Client: The target is bacterial single-stranded DNA-binding protein.

Target sequence: MLNITATGNLVADPEQNTVQTSQGNLEVTKMRLLVNKKKGQEEIVTALDCSIWGNKGNPAMAYLKKGDQVTIAGAGNINTFTKQNGEAGASIEVNVQEYSLPPKPKEVNWQSSPRVPETNELPF

Starting minibinder sequence: SEEEYKRRAMRIMEYMDERGQRRFMRYVRRLRRLLEKYRREGDPGKAEEVQRQRMEFLDDMEAIFAAAEAAAQ

Predicted starting complex, target first:
């Protein structure tokens, strides 16, 4: 089993689709992560095609957006194909088991805005 | 309890900007309406399934902010 842990930035908003399986309909949330690192004076960009199966993808759909930094962990696979120009291509596919936001600086003095709704304003 | 659910949701939203809070609340409202629908229709099996989804969503949302919460300590 190939395990991948990576931190990168989303290329676009996550997208969710329903896939028909032998065990019934299942939702899959797709997102593409770009992982940057420097190798000497070069910058290397690795793309991860991430899939989150079932309800675990709902937080991504609810909160994540293009450009967000995300840490993922899951089972990896390499998919190979032939590009339109005839060159060999490959993608790294990740079946995400866990994902989270990396730590980021707090803007505590400013972050009292936006306003958090009061309990009586909640729709539940 | 629904009060505990609301407190957890409010705590999660403290980590979000305004856009994130709106998107989060949209999903919360959708699941609550679905729960209310199945309870009105007298379908306790589907109502229980939706309630599990509501709780799972909160658990999963809390998990994605776990690293940020730890760094704040």
């Amino acid at each position: 089993m190939l395990n991948i842990t990576a931190t990168g930035n989303l290329v676009a908003d996550p997208e969710q689709n329903t896939v028909q399986t032998s065990q019934g309909n299942l939702e899959v949330t797709k997102m593409r992560l770009l992982v940057n690192k420097k190798k000497g004076q070069e910058e290397i960009v690795t793309a991860l095609d991430c899939s989150i199966w079932g309800n675990k993808g709902n937080p991504a759909m609810a909160y994540l957006k293009k450009g967000d930094q995300v840490t993922i962990a899951g089972a990896g696979n390499i998919n190979t194909f032939t590009k339109q120009n005839g060159e060999a291509g490959a993608s790294i596919e990740v079946n995400v088991q866990e994902y989270s936001l990396p730590p980021k600086p707090k803007e505590v003095n400013w972050q009292s805005s936006p306003r958090v709704p009061e309990t009586n304003e909640l729709p539940f | 309890s629904e009060e505990e659910y609301k407190r957890r949701a409010m705590r999660i939203m403290e980590y979000m900007d305004e856009r994130g809070q709106r998107r989060f609340m949209r999903y919360v409202r959708r699941l609550r309406r679905l729960l209310e629908k199945y309870r009105r229709e007298g379908d306790p099996g589907k109502a229980e399934e939706v309630q599990r989804q509501r709780m799972e969503f909160l658990d999963d949302m809390e998990a994605i902010f776990a690293a940020a919460e730890a760094a704040a300590q």

Consultant: All the structures and outcomes here are predicted by a model, and none is measured by experiment.

Client: With the starting design as the baseline, what does Gln21His do in the binder's second helix?

Consultant: It ranks about the same, so the baseline stays. Gln21 only grazes the target loop from Pro114 to Pro117. Histidine hydrogen-bonds to the target's Arg115 backbone and rests against Val116, but contacts elsewhere with target Pro114 and Ser100 disappear, perhaps cancelling the gain.

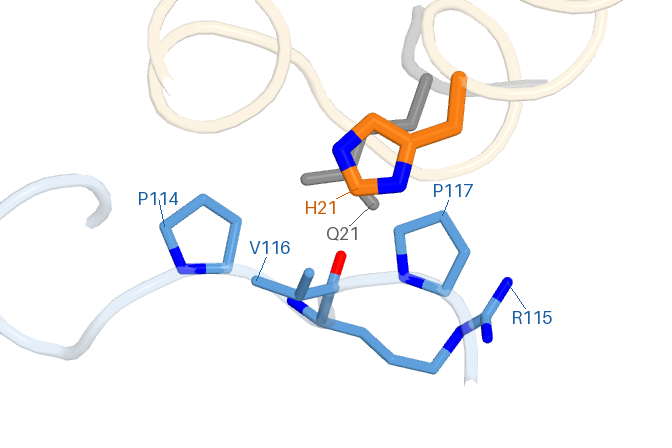
Gln21His beside target Pro114 to Pro117, with the old side chain gray, the new one orange and target residues blue. The close-ups each come from a single predicted structure, whose polar contacts are dashed; the text follows the consensus of the predictions, so the two can differ.

Client: What about Tyr27Glu+Phe57Tyr, in the second and third helices?

Consultant: That variant ranks worse. Both original rings lie against target Asn58 and Ala62, with Tyr27 hydrogen-bonding to Asn58 and Phe57 also covering Pro59. The variant cannot be placed reliably. Added polarity may suit this target helix poorly, but neither substitution can be blamed alone.

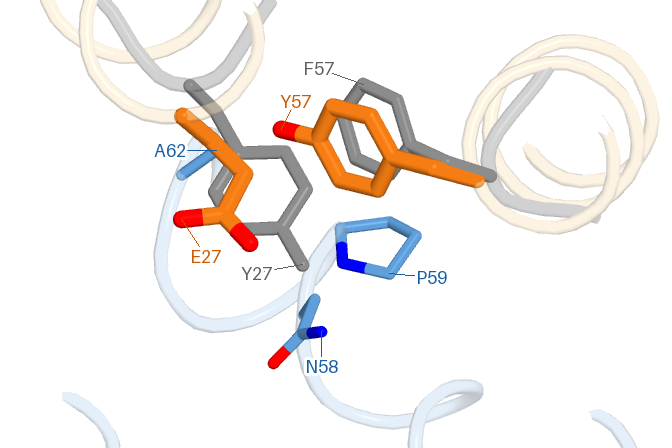
Tyr27Glu+Phe57Tyr with target Asn58, Pro59 and Ala62.

Client: And Arg32Glu+Met61Trp, in those same helices?

Consultant: It is predicted to bind worse. Binder Arg32 originally meets target Phe124, and binder Met61 meets target Pro59. The new arrangement is uncertain, so the reversed charge, the bulky ring or both could be responsible.

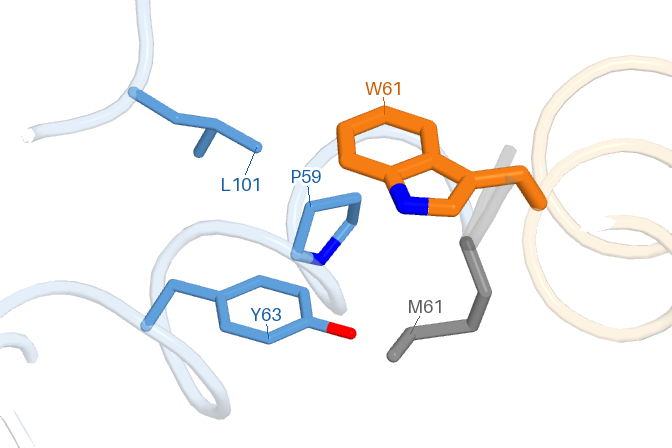
Met61Trp with target Pro59, Tyr63 and Leu101.

Client: How does Met61Asp fare alone?

Consultant: It also ranks worse, with no dependable placement. Methionine offers target Pro59 a flexible, nonpolar surface, which a short, charged aspartate probably cannot replace.

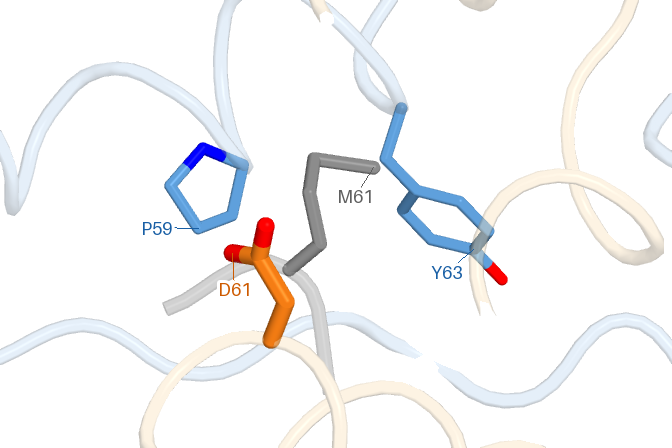
Met61Asp near target Pro59 and Tyr63.

Client: What happens next door, with Asp60Ala?

Consultant: Predicted binding is worse. Binder Asp60 forms a salt bridge with target Lys56 and touches Pro59. Alanine cannot pair with that charge, a plausible cause, although the variant's own contacts are unresolved.

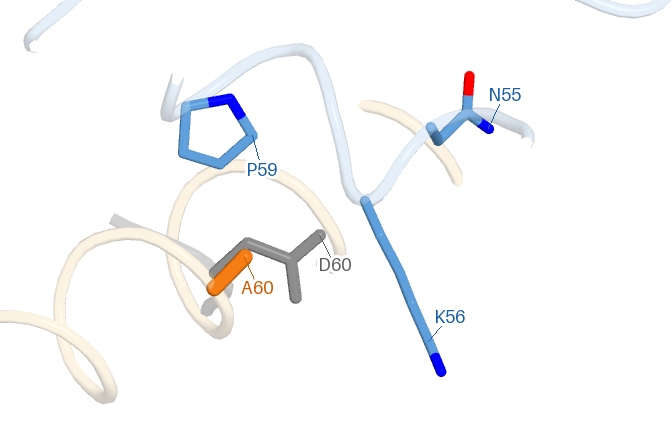
Asp60Ala with target Asn55, Lys56 and Pro59.

Client: And Phe65Lys, further along the third helix?

Consultant: This ranks worse than the baseline. The binder's ring sits against target Tyr63 and Leu101, and with lysine no reliable complex emerges. A charge is probably unwelcome on that hydrophobic patch.

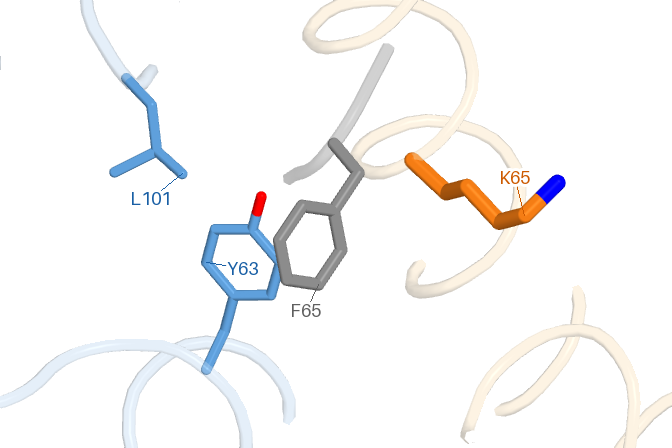
Phe65Lys beside target Tyr63 and Leu101.

Client: What does Ala63Arg+Ile64Ala do in that helix?

Consultant: It ranks better and becomes the baseline. Binder Ala64 keeps isoleucine's contacts with target Tyr99 and Ser100 and its backbone hydrogen bond to Leu101, and now nestles against Leu101 too. Position 63 goes from glancing contact to no steady partner. Elsewhere, binder Tyr15 gains target Pro103 and a backbone hydrogen bond to Lys104, and binder Met61 reaches target Leu101. Contacts with target Pro114 and Pro117 and the Lys56 salt bridge are lost. A smaller residue at 64 may let the helix settle closer, but the substitutions are not tested separately.

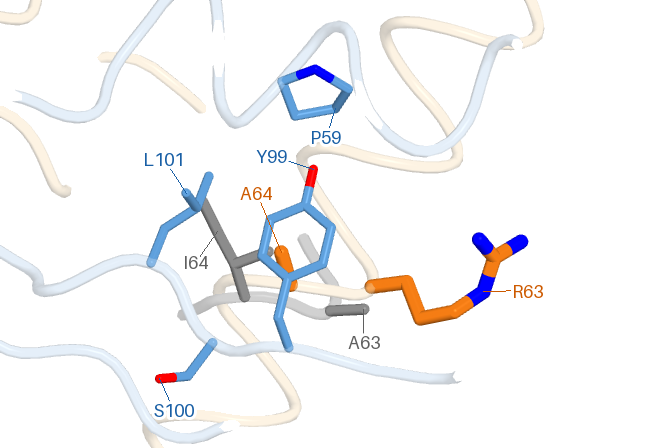
Ala63Arg+Ile64Ala with target Pro59, Tyr99, Ser100 and Leu101.

Client: How about Met10Asp, in the first helix?

Consultant: It ranks far worse. Methionine spans target Pro117, Glu118, Thr119 and Leu122, while aspartate holds none steadily. Binder Lys6 also loses target Leu122 and its hydrogen bond to the Phe124 backbone. The target's tail seems to need a nonpolar partner here, and its Glu118 may repel an acid.

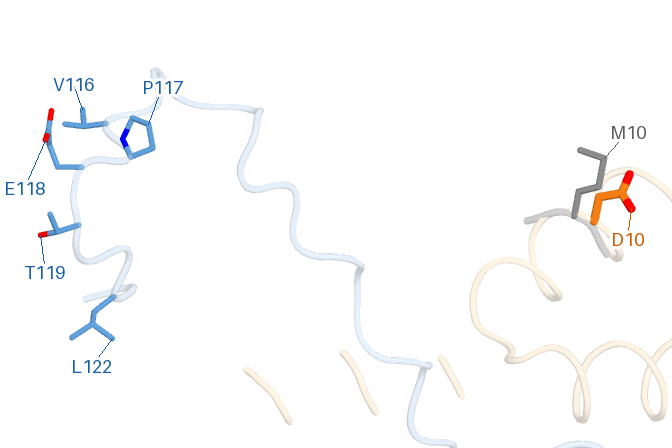
Met10Asp with target Val116 to Thr119 and Leu122.

Client: What comes of Tyr27Trp, in the second helix?

Consultant: This variant is predicted to bind better and is carried forward. Tryptophan gives up the hydrogen bond to target Asn58 but still lies against Asn58 and Ala62, and adds the target's Met61. The broader ring plausibly repays the lost bond with extra nonpolar contact.

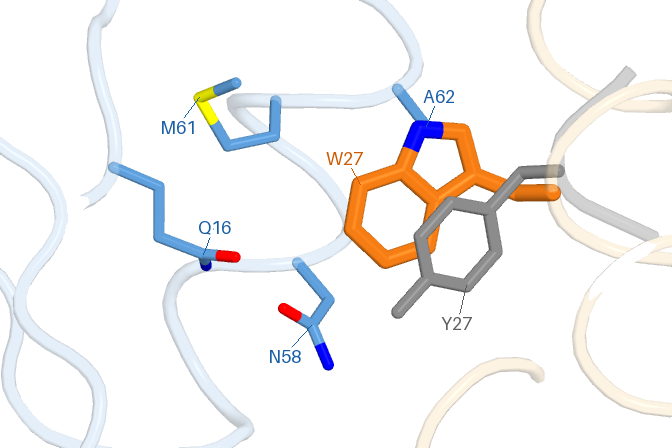
Tyr27Trp with target Gln16, Asn58, Met61 and Ala62.

Client: And Met16Ile+Arg23Lys, in the first connecting loop and second helix?

Consultant: Together they rank far worse. Binder Met16 leans on target Tyr63, and binder Arg23 hydrogen-bonds to the backbone of target Met61 and Ala62. The variant has no trustworthy placement. Lysine may fail to reproduce arginine's forked hydrogen bonding, or branched isoleucine may fit poorly.

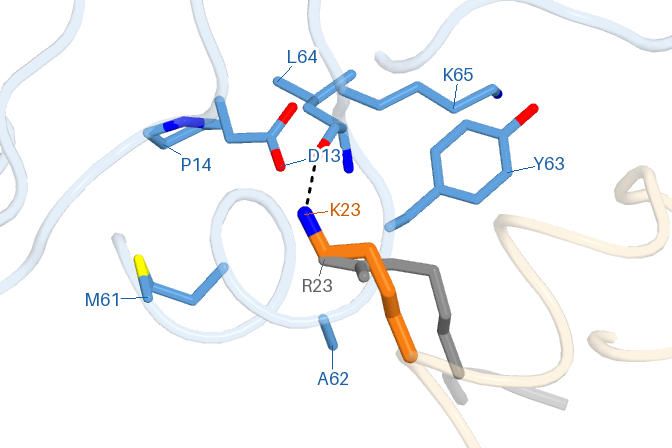
Arg23Lys with target Asp13, Pro14 and Met61 to Lys65.

Client: Back in the third helix, what about Met61Ile?

Consultant: The ranking is essentially unchanged, and methionine stays. Both side chains touch target Pro59 and Leu101. Taken with the aspartate and tryptophan variants, this suggests that a medium-sized hydrophobic residue suits the position.

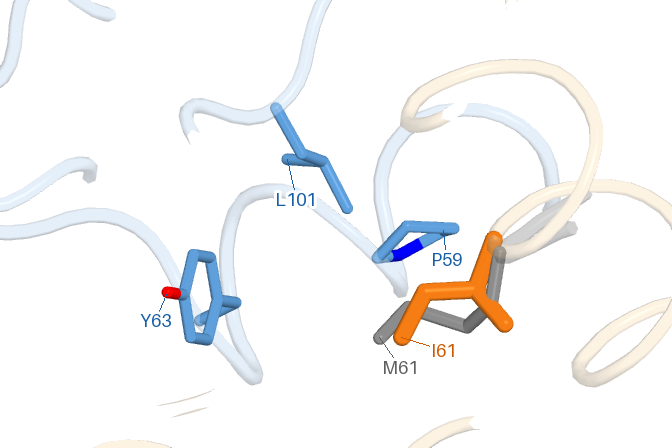
Met61Ile beside target Pro59, Tyr63 and Leu101.

Client: What does Ala68Gly do, near that helix's end?

Consultant: It ranks far better and joins the baseline. Alanine and glycine alike only skim target Ser100, Leu101 and Pro103, so local contacts do not explain the gain. Elsewhere, binder Arg63 gains a salt bridge with target Glu98, and binder Phe65 reaches target Pro102. Removing the methyl group may let the helix end adjust to the target.

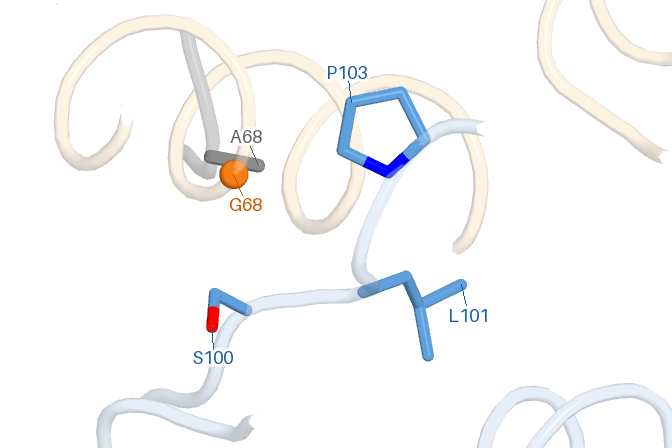
Ala68Gly with target Ser100, Leu101 and Pro103.

Client: How does Phe65Leu compare with that baseline?

Consultant: It is predicted to bind far worse. Leucine keeps target Tyr63 and Leu101 but misses Pro102 and Pro103, and binder Tyr15 loses its hold on target Pro103 and Lys104. New polar contacts, including a salt bridge from binder Arg19 to target Asp13, do not compensate. The ring's reach appears to matter as well as its hydrophobicity.

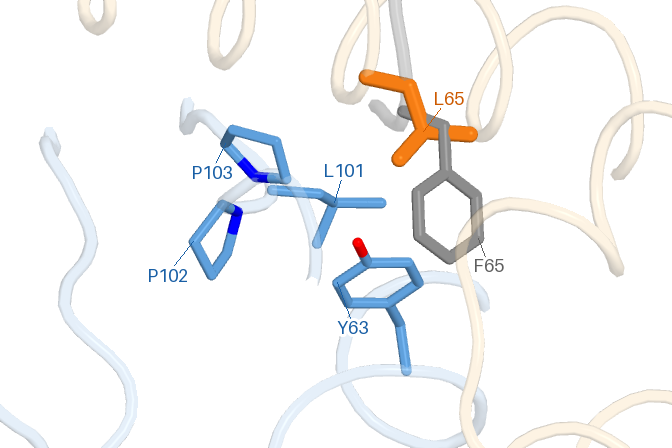
Phe65Leu with target Tyr63 and Leu101 to Pro103.

Client: And Glu14Ile+Phe57Leu, in the first and third helices?

Consultant: That pair ranks far worse, and its position on the target is uncertain. Binder Glu14 only brushes target Lys104, whereas binder Phe57 covers target Asn58, Pro59 and Ala62. Losing the ring is a tempting explanation, but the substitution at 14 could contribute too.

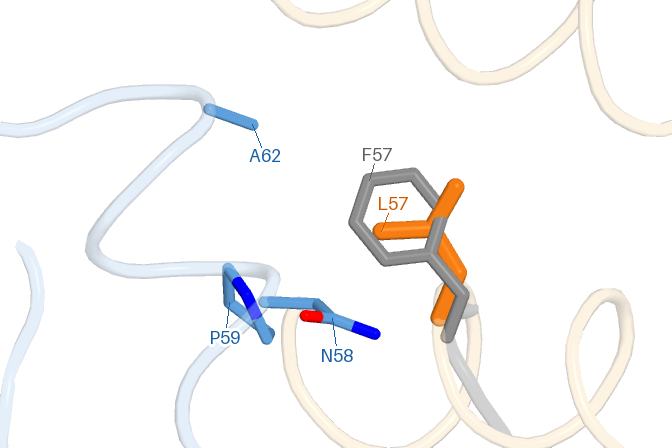
Phe57Leu, with the variant laid onto the baseline's pose, beside target Asn58, Pro59 and Ala62.

Client: What about Ala67Leu, in the third helix?

Consultant: It ranks level with the baseline and is not kept. Either residue rests on target Ser100, and the larger side chain finds no new partner.

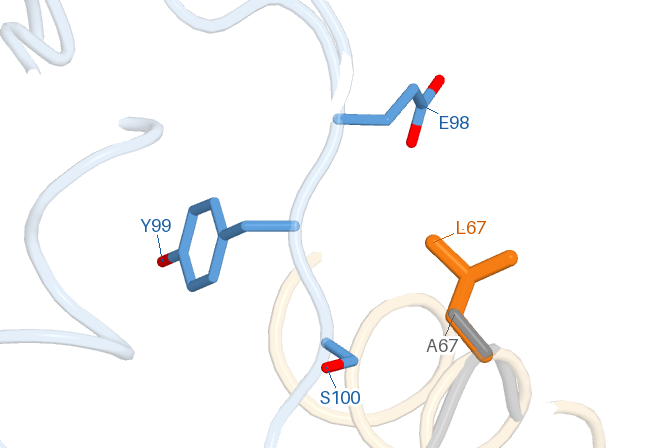
Ala67Leu with target Glu98, Tyr99 and Ser100.

Client: What does Glu14Ala do by itself?

Consultant: The variant ranks worse. Alanine, like glutamate, hardly meets the target, just skirting its Lys104 and Val116. The distant salt bridge between binder Arg63 and target Glu98 disappears, hinting at an indirect effect that the local contacts leave unexplained.

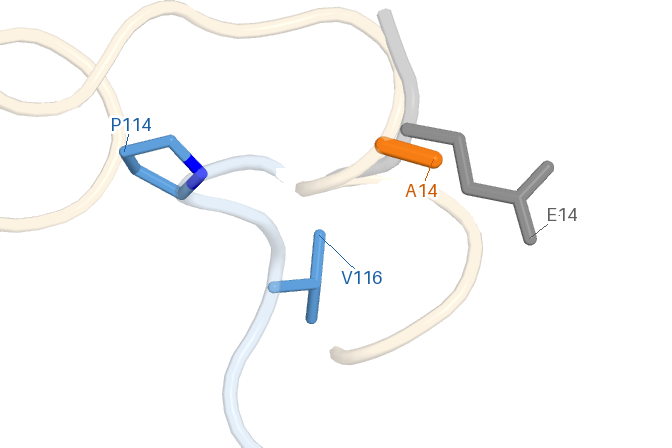
Glu14Ala near target Pro114 and Val116.

Client: And Gly20Asp, early in the second helix?

Consultant: Predicted binding is far worse. Glycine makes only faint contact with target Tyr63, and the aspartate variant cannot be positioned with confidence. There may be no room here for a side chain, particularly a charged one.

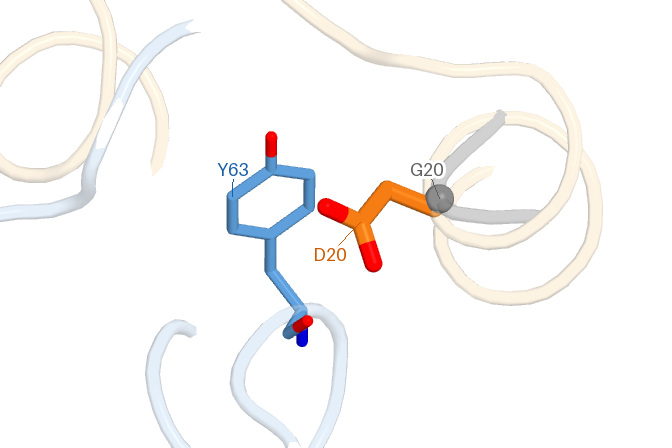
Gly20Asp, with the variant laid onto the baseline's pose, beside target Tyr63.

Client: How does Arg19Met+Arg29Asp fare in the same helix?

Consultant: It ranks far worse. Binder Arg19 hydrogen-bonds to the target's Tyr63 backbone and lies along Lys65 despite their like charges. Methionine removes that repulsion but has no stable contact. At 29, aspartate scarcely reaches target Pro123, where arginine rests, and binder Arg23 trades its bond to target Ala62 for one to Leu64. The losses probably outweigh any electrostatic relief, though each substitution's share is unknown.

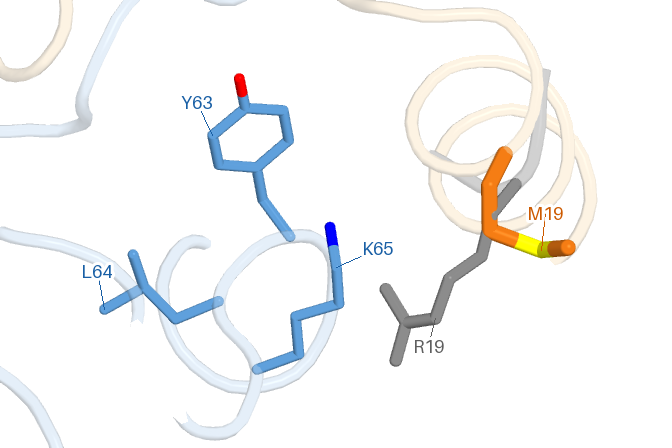
Arg19Met with target Tyr63, Leu64 and Lys65.

Client: What about Glu14Pro, in the first helix?

Consultant: It is predicted to bind far worse. Where glutamate grazes target Lys104, proline sits against Val116, and binder Asp17 gains a salt bridge with target Lys65. However, binder Arg63 again loses target Glu98. Proline may distort the helix, but alanine also ranks worse, so losing glutamate could itself matter.

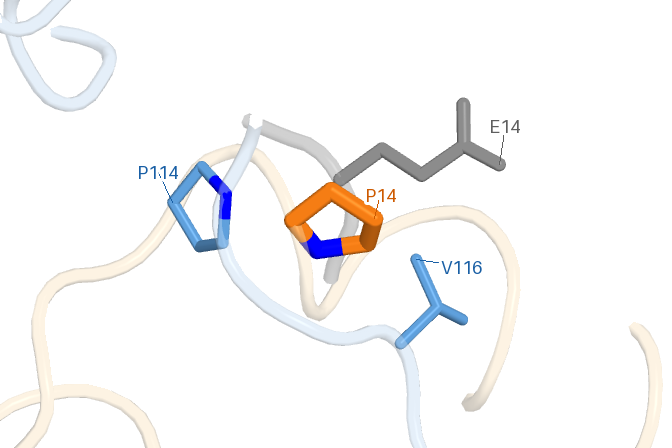
Glu14Pro near target Pro114 and Val116.

Client: Which design comes out best overall?

Consultant: The one carrying Tyr27Trp+Ala63Arg+Ile64Ala+Ala68Gly. It ranks far better than the start, and its interface is predicted with confidence.

Its sequence is: SEEEYKRRAMRIMEYMDERGQRRFMRWVRRLRRLLEKYRREGDPGKAEEVQRQRMEFLDDMERAFAAGEAAAQ

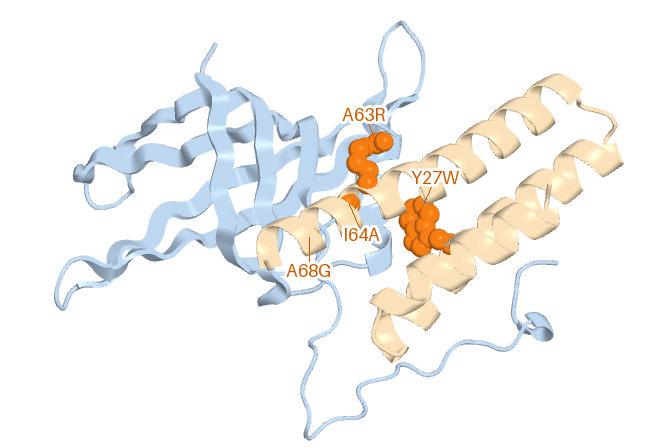
The final complex, with the target pale blue, the binder pale orange and side chains that differ from the start as orange spheres.

Client: So what does this target want from a binder?

Consultant: The predictions favor aromatic rings at binder positions 27 and 57 against the target helix around Asn58 and Ala62, with tryptophan preferred at 27. They favor a medium hydrophobic residue at 61 on target Pro59, and phenylalanine at 65 spanning target Tyr63 and Leu101 to Pro103. Binder Met10 holds the target's tail at Leu122, helped along that tail by binder Tyr5, Lys6, Met25 and Arg29.

Small residues are favored elsewhere: glycine at 20 and 68, and alanine at 64, though that is assessed only together with Arg63. Among polar contacts, binder Asp60 pairs with target Lys56 and binder Arg63 with target Glu98, while binder Arg19 and Arg23 hydrogen-bond to the target backbone from Met61 to Tyr63.

The predictions argue against aspartate at 10, 20 or 61, alanine at 60, and lysine or leucine at 65. They also favor keeping binder Glu14, even though it makes so little direct contact.